# A helical minibinder against ribosomal protein uS17

## The target and its binding site

The target was uS17 from Ruegeria pomeroyi, a protein of the small ribosomal subunit.

Target sequence: MPKRILQGTVTSDANAQTVTVLVERRFTHPVLKKTIRKSKKYRAHDEKNAFKVGDTVRIIECAPKSKTKRWEVLEA

The site lay mostly on strands and combined basic residues with exposed nonpolar ones. One part ran from R25 through F27, T28 and H29 to the loop residues P30 and V31, with I36 and K38 nearby. Another comprised M1, R4, K40, Y42 and E61. The binder was a helical protein of 87 residues.

Starting binder sequence: SPSLAEFLMELAEALKEDGAYEAANRLRRFIRERGGEASVEEYRNALEEVAEIIAEEVEGDEEAYEDYMELVEFGLEILEEYAREHQ

Backbone model:
């Protein structure tokens, strides 16, 4: 299984070298004809503290950095 | 149903973006071949086949399995809602 890469928006940068990233997908409900948003938050390692709340970021799976941090940010 | 086929194409795209390439491809092929003619039961069977492909594709990666299966279960929930509204 290759390492997964996801893209999302930073929702928290409060902890050093850690960002919380919201990955959101949109679907069109076949009955209601309305947009459904499914989202999930991931904690990712940001070694250089380069990303702030509101930034779009890609994250890649990695060896666990902590109990809850199994992702790291991809630079540009 | 065109709206159900559209939803399922969006689901296949989500699987592909998350790295479940074989599962996504199988679902897209089903929709291309059967989408406008498929019964709810046929769609359900297709999603169950996709789940089997996911189990093989992830090669024991539990986090990936849970993420992909969450999408499949979402698809099944929507399909069930569709079935109720079209009885």
């Amino acid at each position: 299984m290759p390492k997964r890469i996801l893209q999302g928006t930073v929702t928290s940068d409060a902890n050093a070298q850690t960002v919380t990233v919201l990955v959101e997908r949109r679907f069109t409900h076949p009955v209601l004809k309305k947009t459904i948003r499914k989202s999930k938050k991931y904690r990712a390692h940001d070694e250089k503290n380069a990303f702030k709340v509101g930034d779009t970021v890609r994250i890649i799976e990695c060896a666990p950095k902590s109990k809850t941090k199994r992702w790291e940010v991809l630079e540009a | 149903s065109p709206s159900l086929a559209e939803f399922l194409m969006e689901l296949a795209e989500a699987l592909k973006e998350d790295g479940a390439y074989e599962a996504a491809n199988r679902l897209r092929r089903f929709i291309r071949e059967r989408g406008g003619e498929a019964s709810v039961e046929e769609y359900r069977n297709a999603l169950e086949e996709v789940a089997e492909i996911i189990a093989e594709e992830v090669e024991g990666d539990e986090e990936a399995y849970e993420d992909y299966m969450e999408l499949v279960e979402f698809g099944l929930e929507i399909l069930e809602e569709y079935a109720r509204e079209h009885q």

Helix 1 of the binder lay along the target from R25 to P30. Helix 4 reached from the target's M1 and R4 to its V31, while the end of helix 3 and the following loop sat beside M1. Every structure and outcome described here was computed, and none was tested by experiment. Each variant was made from, and compared with, the best design so far, called the template. Mutations always refer to the binder.

## Helices 1 and 4 along the strands

A14S+E57V was predicted to impair binding severely. In the template, the binder's A14 rested against the target's R25 and F27, whereas E57 in helix 3 only grazed M1. The variant could not be placed reliably on the target, so its contacts were unknown. A hydroxyl group may have been unwelcome beside the F27 ring, but the effects of the serine and the valine could not be separated.

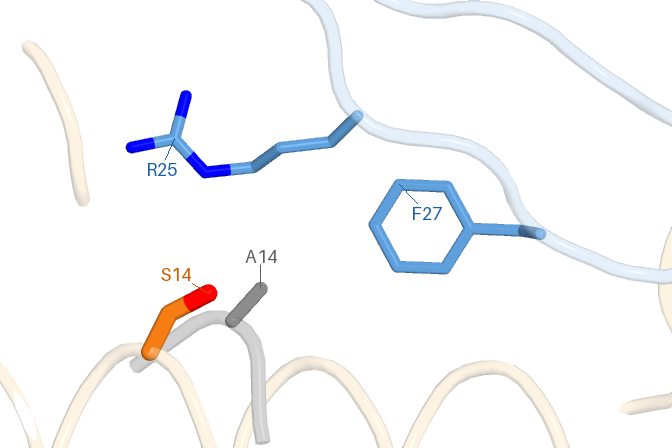
A14S near the target's R25 and F27, with the variant laid onto the template's pose; in the close-ups, old side chains are gray, new ones orange and target residues blue. Here and below, any dashes link polar atoms that lie close in one sampled model; the text follows the consensus of the predictions, so the two can differ.

A64G was expected to hurt. The methyl group of A64, in helix 4, had fitted against the target's M1 and R4, and without it no dependable pose emerged. Glycine both removes a packing surface and makes a helix more flexible, and either effect could have been responsible.

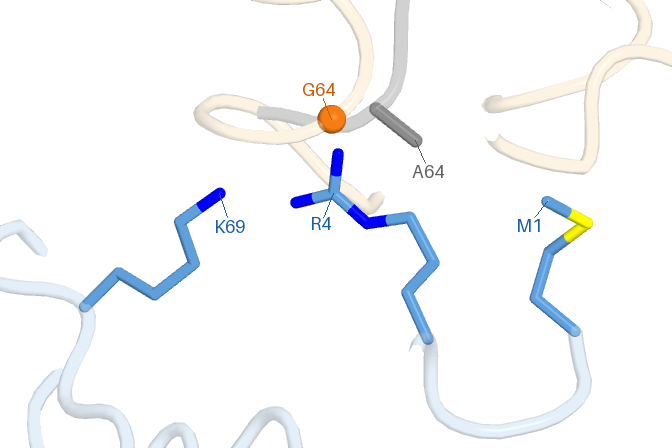
A64G with the target's M1, R4 and K69.

The prediction for D18E+E81S was also impaired binding. The binder's D18 had formed a salt bridge with the target's R25; the longer glutamate kept it, lay against that arginine and reached R4 as well. However, serine at position 81 was too short to keep the hydrogen bond from helix 4 to the target's H29, and the binder's A64 lost its contact with R4. The added salt bridge apparently did not offset these losses.

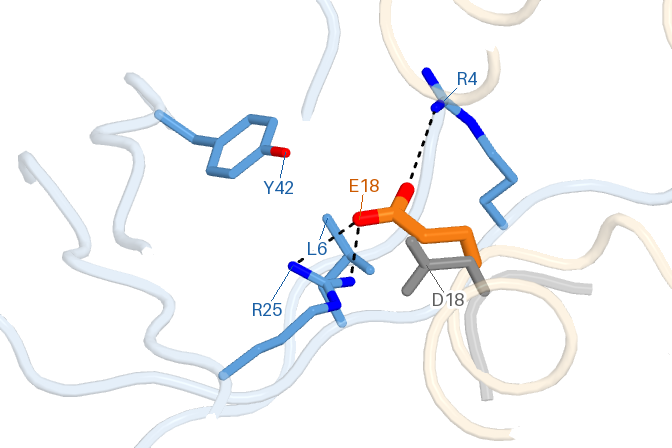
D18E with the target's R4, L6, R25 and Y42.

A14D+D61Y+Y82G was expected to hurt badly, and it gave no reliable complex. It put a charge where A14 had met the target's R25 and F27, replaced a loop aspartate near the target's E61 with a large ring, and removed the tyrosine that had covered P30 and V31. With so much altered, no single mutation could be blamed, and the starting design remained the template.

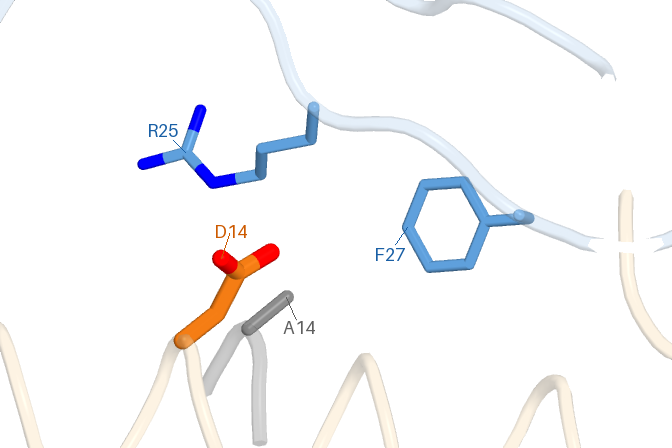
A14D near the target's R25 and F27, with the variant laid onto the template's pose.

## The loop before helix 4 and the flanking helices

D61H was predicted to improve binding greatly. The binder's D61 had held a negative charge close to the target's E61, which happens to share its number. Histidine instead made a hydrogen bond to that glutamate and laid its ring against the target's M1. The gain probably came from replacing a repulsion with a side chain suited to both a polar and a nonpolar neighbor. This variant became the template.

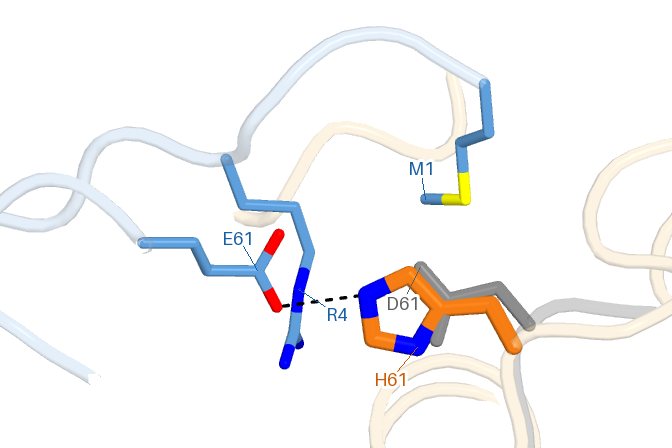
D61H with the target's M1, R4 and E61.

S3A+D67Q was expected to help. At the start of helix 1, alanine kept the contact with the target's P30 but gave up the serine's hydrogen bond to its backbone. In helix 4, D67 had formed salt bridges with the target's R4 and K40, whereas Q67 made hydrogen bonds to R4 and Y42; the binder's Y68 also ceased to touch R4. The longer, neutral amide may have fitted this spot better than the charge did, although this pair alone could not show which mutation mattered. Both were carried forward.

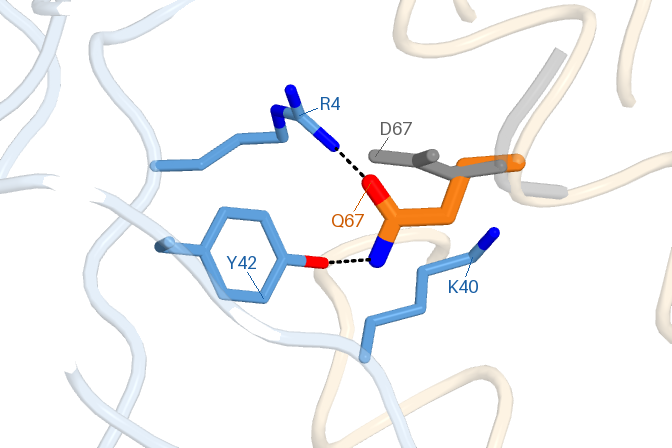
D67Q with the target's R4, K40 and Y42.

For E10Q+H61S, the models predicted a severe impairment and offered no trustworthy pose. The binder's E10 had lain against the target's F27 and made hydrogen bonds to T28, including its backbone, roles that glutamine can in principle fill. Serine at position 61 was a more drastic change, since it lacks the ring and the reach with which histidine had engaged the target's M1 and E61.

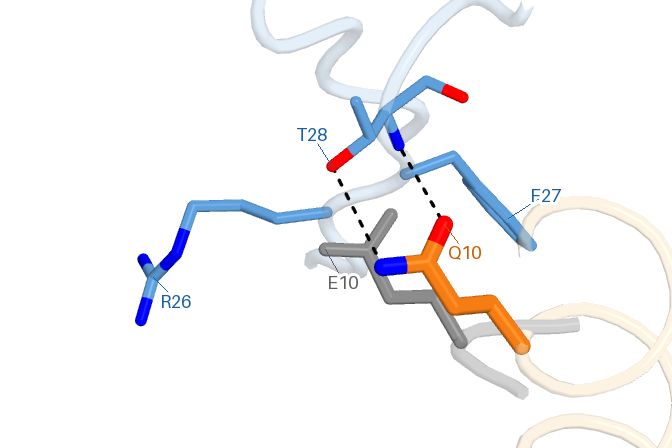
E10Q, from E10Q+H61S, with the target's R26, F27 and T28.

E10Q+E17L+E85A was predicted to improve binding, and it became the new template. Q10 preserved the glutamate's contacts with the target's F27 and T28, which pointed to H61S as the likelier cause of the preceding result. Further along helix 1, L17 exchanged a salt bridge with R25 for packing against that residue, whose long side chain offers a partly nonpolar surface. Near the end of helix 4, A85 touched the target's V31 as the glutamate had. Each mutation removed a charge from beside nonpolar atoms, a plausible reason for the gain, but none was tested alone.

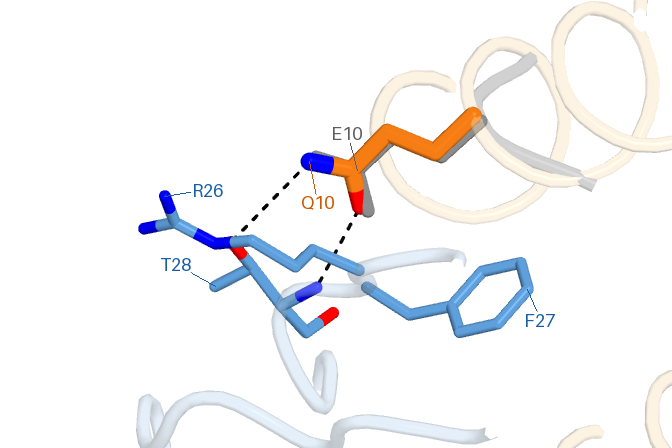
E10Q, from E10Q+E17L+E85A, with the target's R26, F27 and T28.

F7Q+E56A+H61D was expected to hurt greatly. The binder's F7 had packed against the target's F27 and P30, and glutamine is a poor substitute for such a ring. H61D brought back the acid that had faced the target's E61, while E56 in helix 3 had made no consistent contact. No pose could be trusted, but the earlier effect of D61H made its reversal a likely contributor.

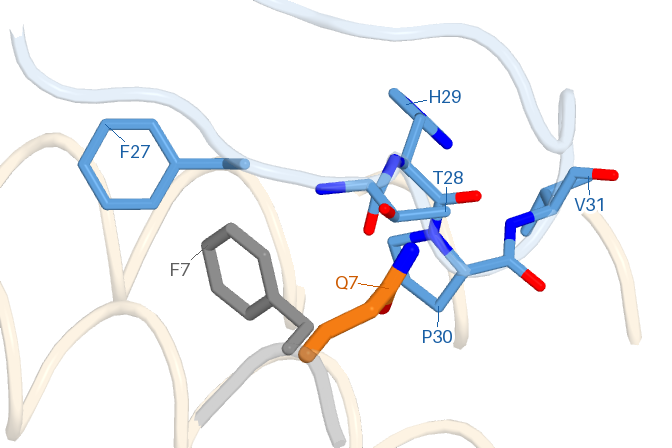
F7Q beside the target's F27, T28, H29, P30 and V31, with the variant laid onto the template's pose.

## Helix 1 opposite the target's R25

A large impairment of binding was predicted for A14Y+Y82V. Y14 still touched the target's R25 and F27 and added a hydrogen bond to the backbone of R26, but the binder's L17 lost its packing on R25. In helix 4, the smaller V82 kept P30 and no longer reached V31. Crowding at position 14, poorer coverage of the target's loop, or both could have outweighed the new bond.

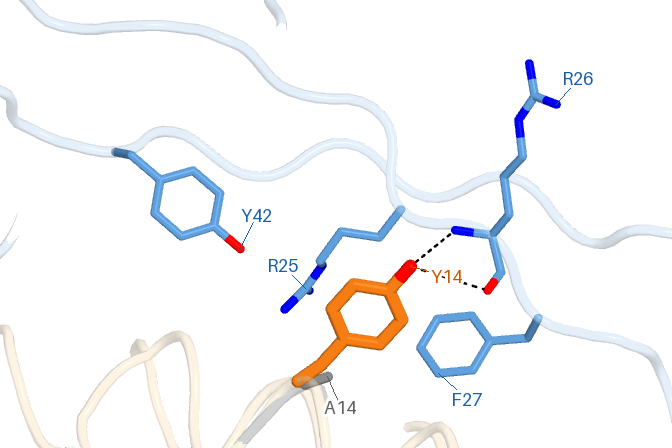
A14Y with the target's R25, R26, F27 and Y42, with the template binder laid onto the new pose.

D18R alone was expected to hurt severely, and the binder no longer settled into a credible pose. The mutation replaced the acidic partner of the target's R25 with another arginine. The simplest inference was that an attraction had become a repulsion, with added bulk perhaps contributing.

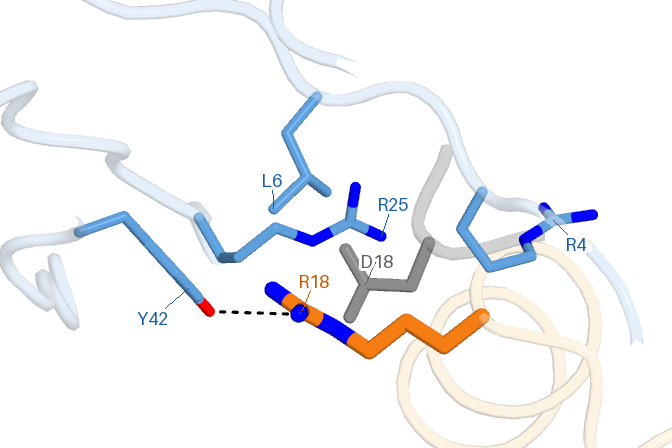
D18R with the target's R4, L6, R25 and Y42.

D18Y+G19V was likewise predicted to impair binding greatly, again without a reliable pose. Tyrosine could not supply the charge that had paired with the target's R25. G19, in the loop after helix 1, had only brushed the target's M1, but valine might have strained a turn that relied on glycine's flexibility. The result was consistent with a need for an acid at position 18, without isolating it.

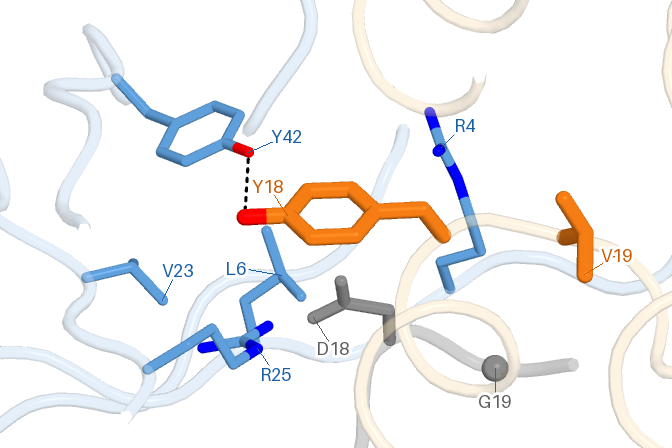
D18Y+G19V with the target's R4, L6, V23, R25 and Y42.

## The edges of the interface

E63A was expected to hurt badly. The binder's E63, early in helix 4, had been close to the like charge of the target's E61, and alanine made no lasting contact there. Changes appeared elsewhere: the binder's L17 moved from the target's R25 to L6, Q10 lost a hydrogen bond to T28, and V58 lost its contact with M1. These suggested a shift of the whole binder, but the local contacts did not explain why. Unlike D61H, this removal of an apparent repulsion was not kept.

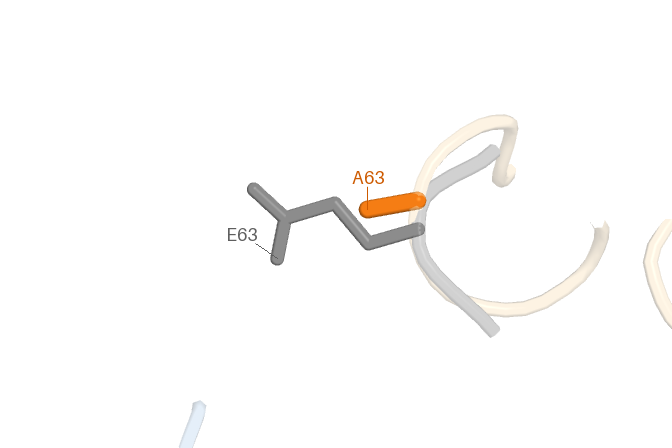
E63A, with the template binder laid onto the new pose and no target residue close enough to be drawn.

A3S was predicted to leave binding essentially unchanged, so the template kept its alanine. Serine regained the hydrogen bond to the backbone of the target's P30 and still packed against that residue. Because this reversal made so little difference, D67Q was probably the useful part of S3A+D67Q.

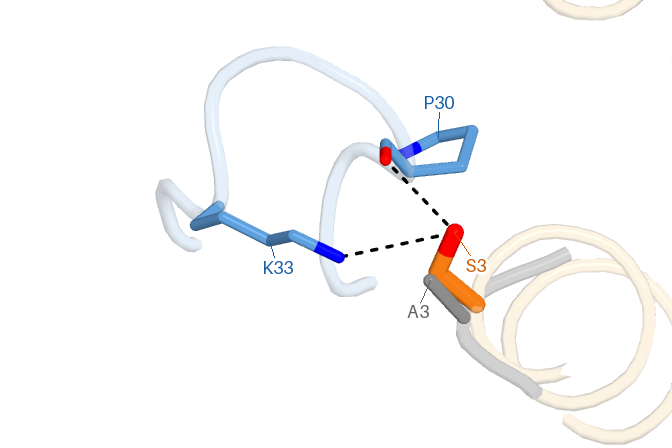
A3S with the target's P30 and K33.

V58A was expected neither to help nor to hurt. Shortening this helix 3 side chain reduced its packing on the target's M1 to a glancing touch, while the binder's Q67 gained contact with K40. M1 had other partners in the binder, which may have made the valine dispensable. The template was retained.

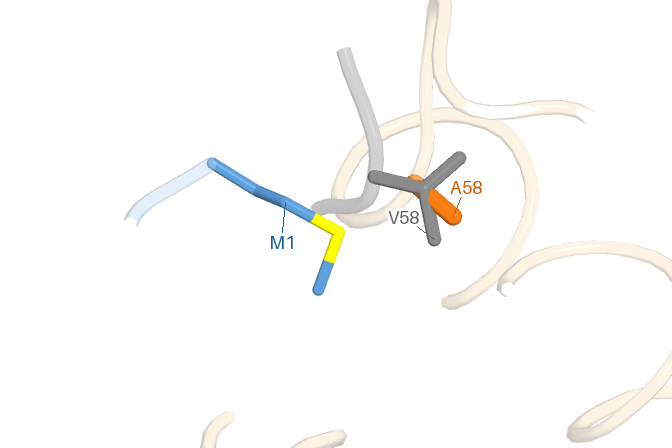
V58A with the target's M1.

Little change in binding was predicted for E6R+E59M, and it was not adopted. Position 6 in helix 1 only skimmed the target's T28, whichever charge it carried. In the loop, methionine lost the hydrogen bond that E59 had made to the backbone of the target's M1 and found no stable replacement. Both positions appeared peripheral.

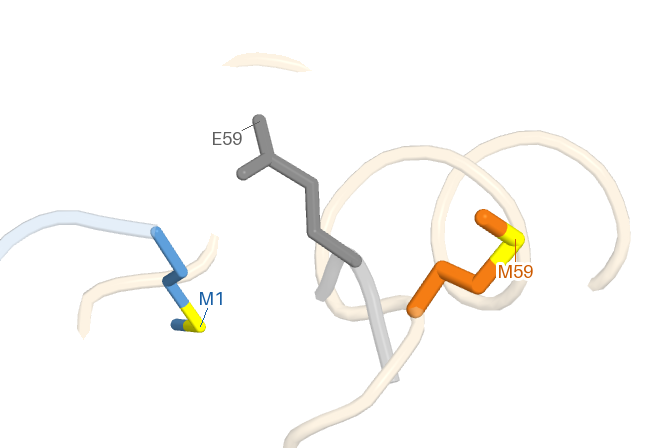
E59M with the target's M1.

## Contacts around the target's R4 and F27

L17Q+E63Q+Q67Y was predicted to impair binding severely. Q17 still lay against the target's R25, and Q63 made only faint contact with its R4, E61 and R70. Y67 replaced a hydrogen bond to R4 with packing on R4, K40 and Y42, and the binder's Y68 regained contact with R4. Meanwhile, the binder's H61 lost its hydrogen bond to the target's E61, and A64 parted from M1. The new ring may have displaced this region, although the result of E63A made E63Q a suspect too.

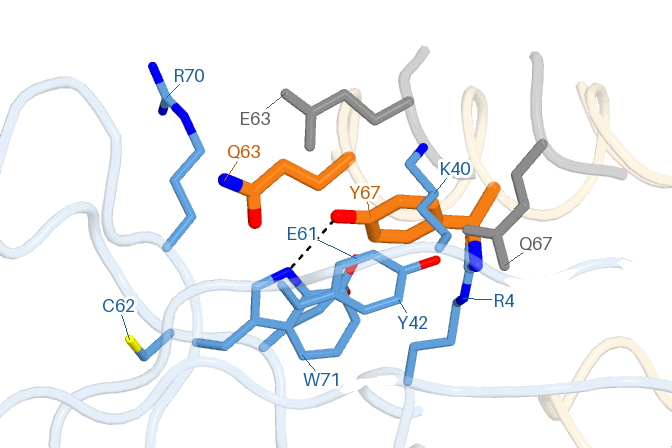
Q67Y and E63Q with the target's R4, K40, Y42, E61 and R70.

A14E was expected to hurt greatly. Glutamate kept the alanine's contacts with the target's R25 and F27 and added a salt bridge to R25. Yet the binder's L17 came off R25, its H61 lost the bond to the target's E61, and its A64 lost M1. This single mutation suggested that a larger, charged side chain here disturbed the seating of the whole binder. Every variant that replaced A14 had fared much worse, consistent with a snug, nonpolar site.

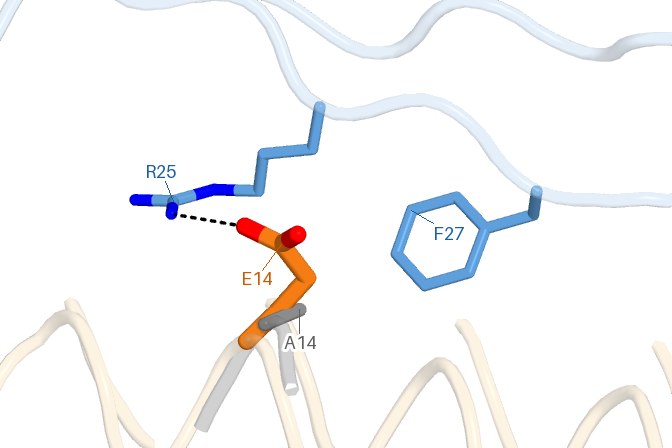
A14E with the target's R25 and F27.

F7V+G19M+Y82L was predicted to cause a large loss of binding and yielded no dependable complex. It replaced the ring that had met the target's F27 and P30, and the one that had met P30 and V31, with smaller aliphatic groups. It also put methionine in place of the loop glycine near the target's M1. Nonpolar character alone may have been insufficient without the reach of the rings, but the glycine mutation confounded that reading.

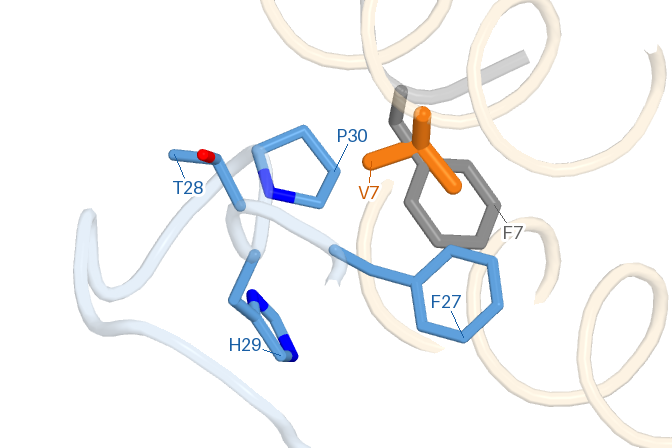
F7V beside the target's F27, T28, H29 and P30, with the variant laid onto the template's pose.

## What the target asks of a binder

The best design overall combined S3A, E10Q, E17L, D61H, D67Q and E85A. It was predicted to bind far better than the starting design, and its interface was modelled with confidence.

Final binder sequence: SPALAEFLMQLAEALKLDGAYEAANRLRRFIRERGGEASVEEYRNALEEVAEIIAEEVEGHEEAYEQYMELVEFGLEILEEYARAHQ

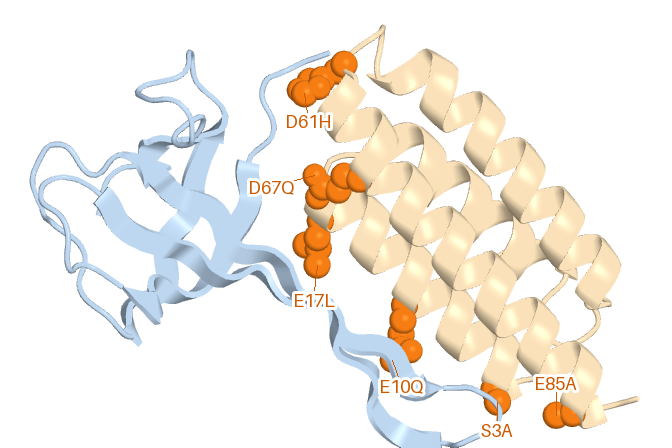
The final complex, with the target pale blue, the binder pale orange and side chains that differ from the start shown as orange spheres.

The predictions favored broad nonpolar coverage of the target's F27, P30 and V31, supplied by the binder's L4, F7, L11, F74, I78 and Y82. The rings at positions 7 and 82 seemed worth keeping, although they were changed only alongside other residues. Alanine was favored at the close contacts, positions 14 and 64. Around the target's R25, the preferred arrangement was aspartate at position 18 for the salt bridge and leucine at 17 for packing, with the binder's Q10 and E81 making hydrogen bonds to T28 and H29.

In the other part of the site, the clearest computed gain came from histidine at position 61, which engaged the target's M1 and E61. Glutamine at 67 appeared to suit the target's R4, while the binder's E70 paired with K40. Glutamate was favored at 63 for reasons the contacts did not reveal, and positions 3, 6, 58 and 59 tolerated the changes tried.

The predictions argued against bulk or charge at position 14, a positive charge at 18, an acid at 61 and glycine at 64. They also cautioned against adding a salt bridge or hydrogen bond at the expense of the surrounding fit, even on a site as rich in basic residues as this one.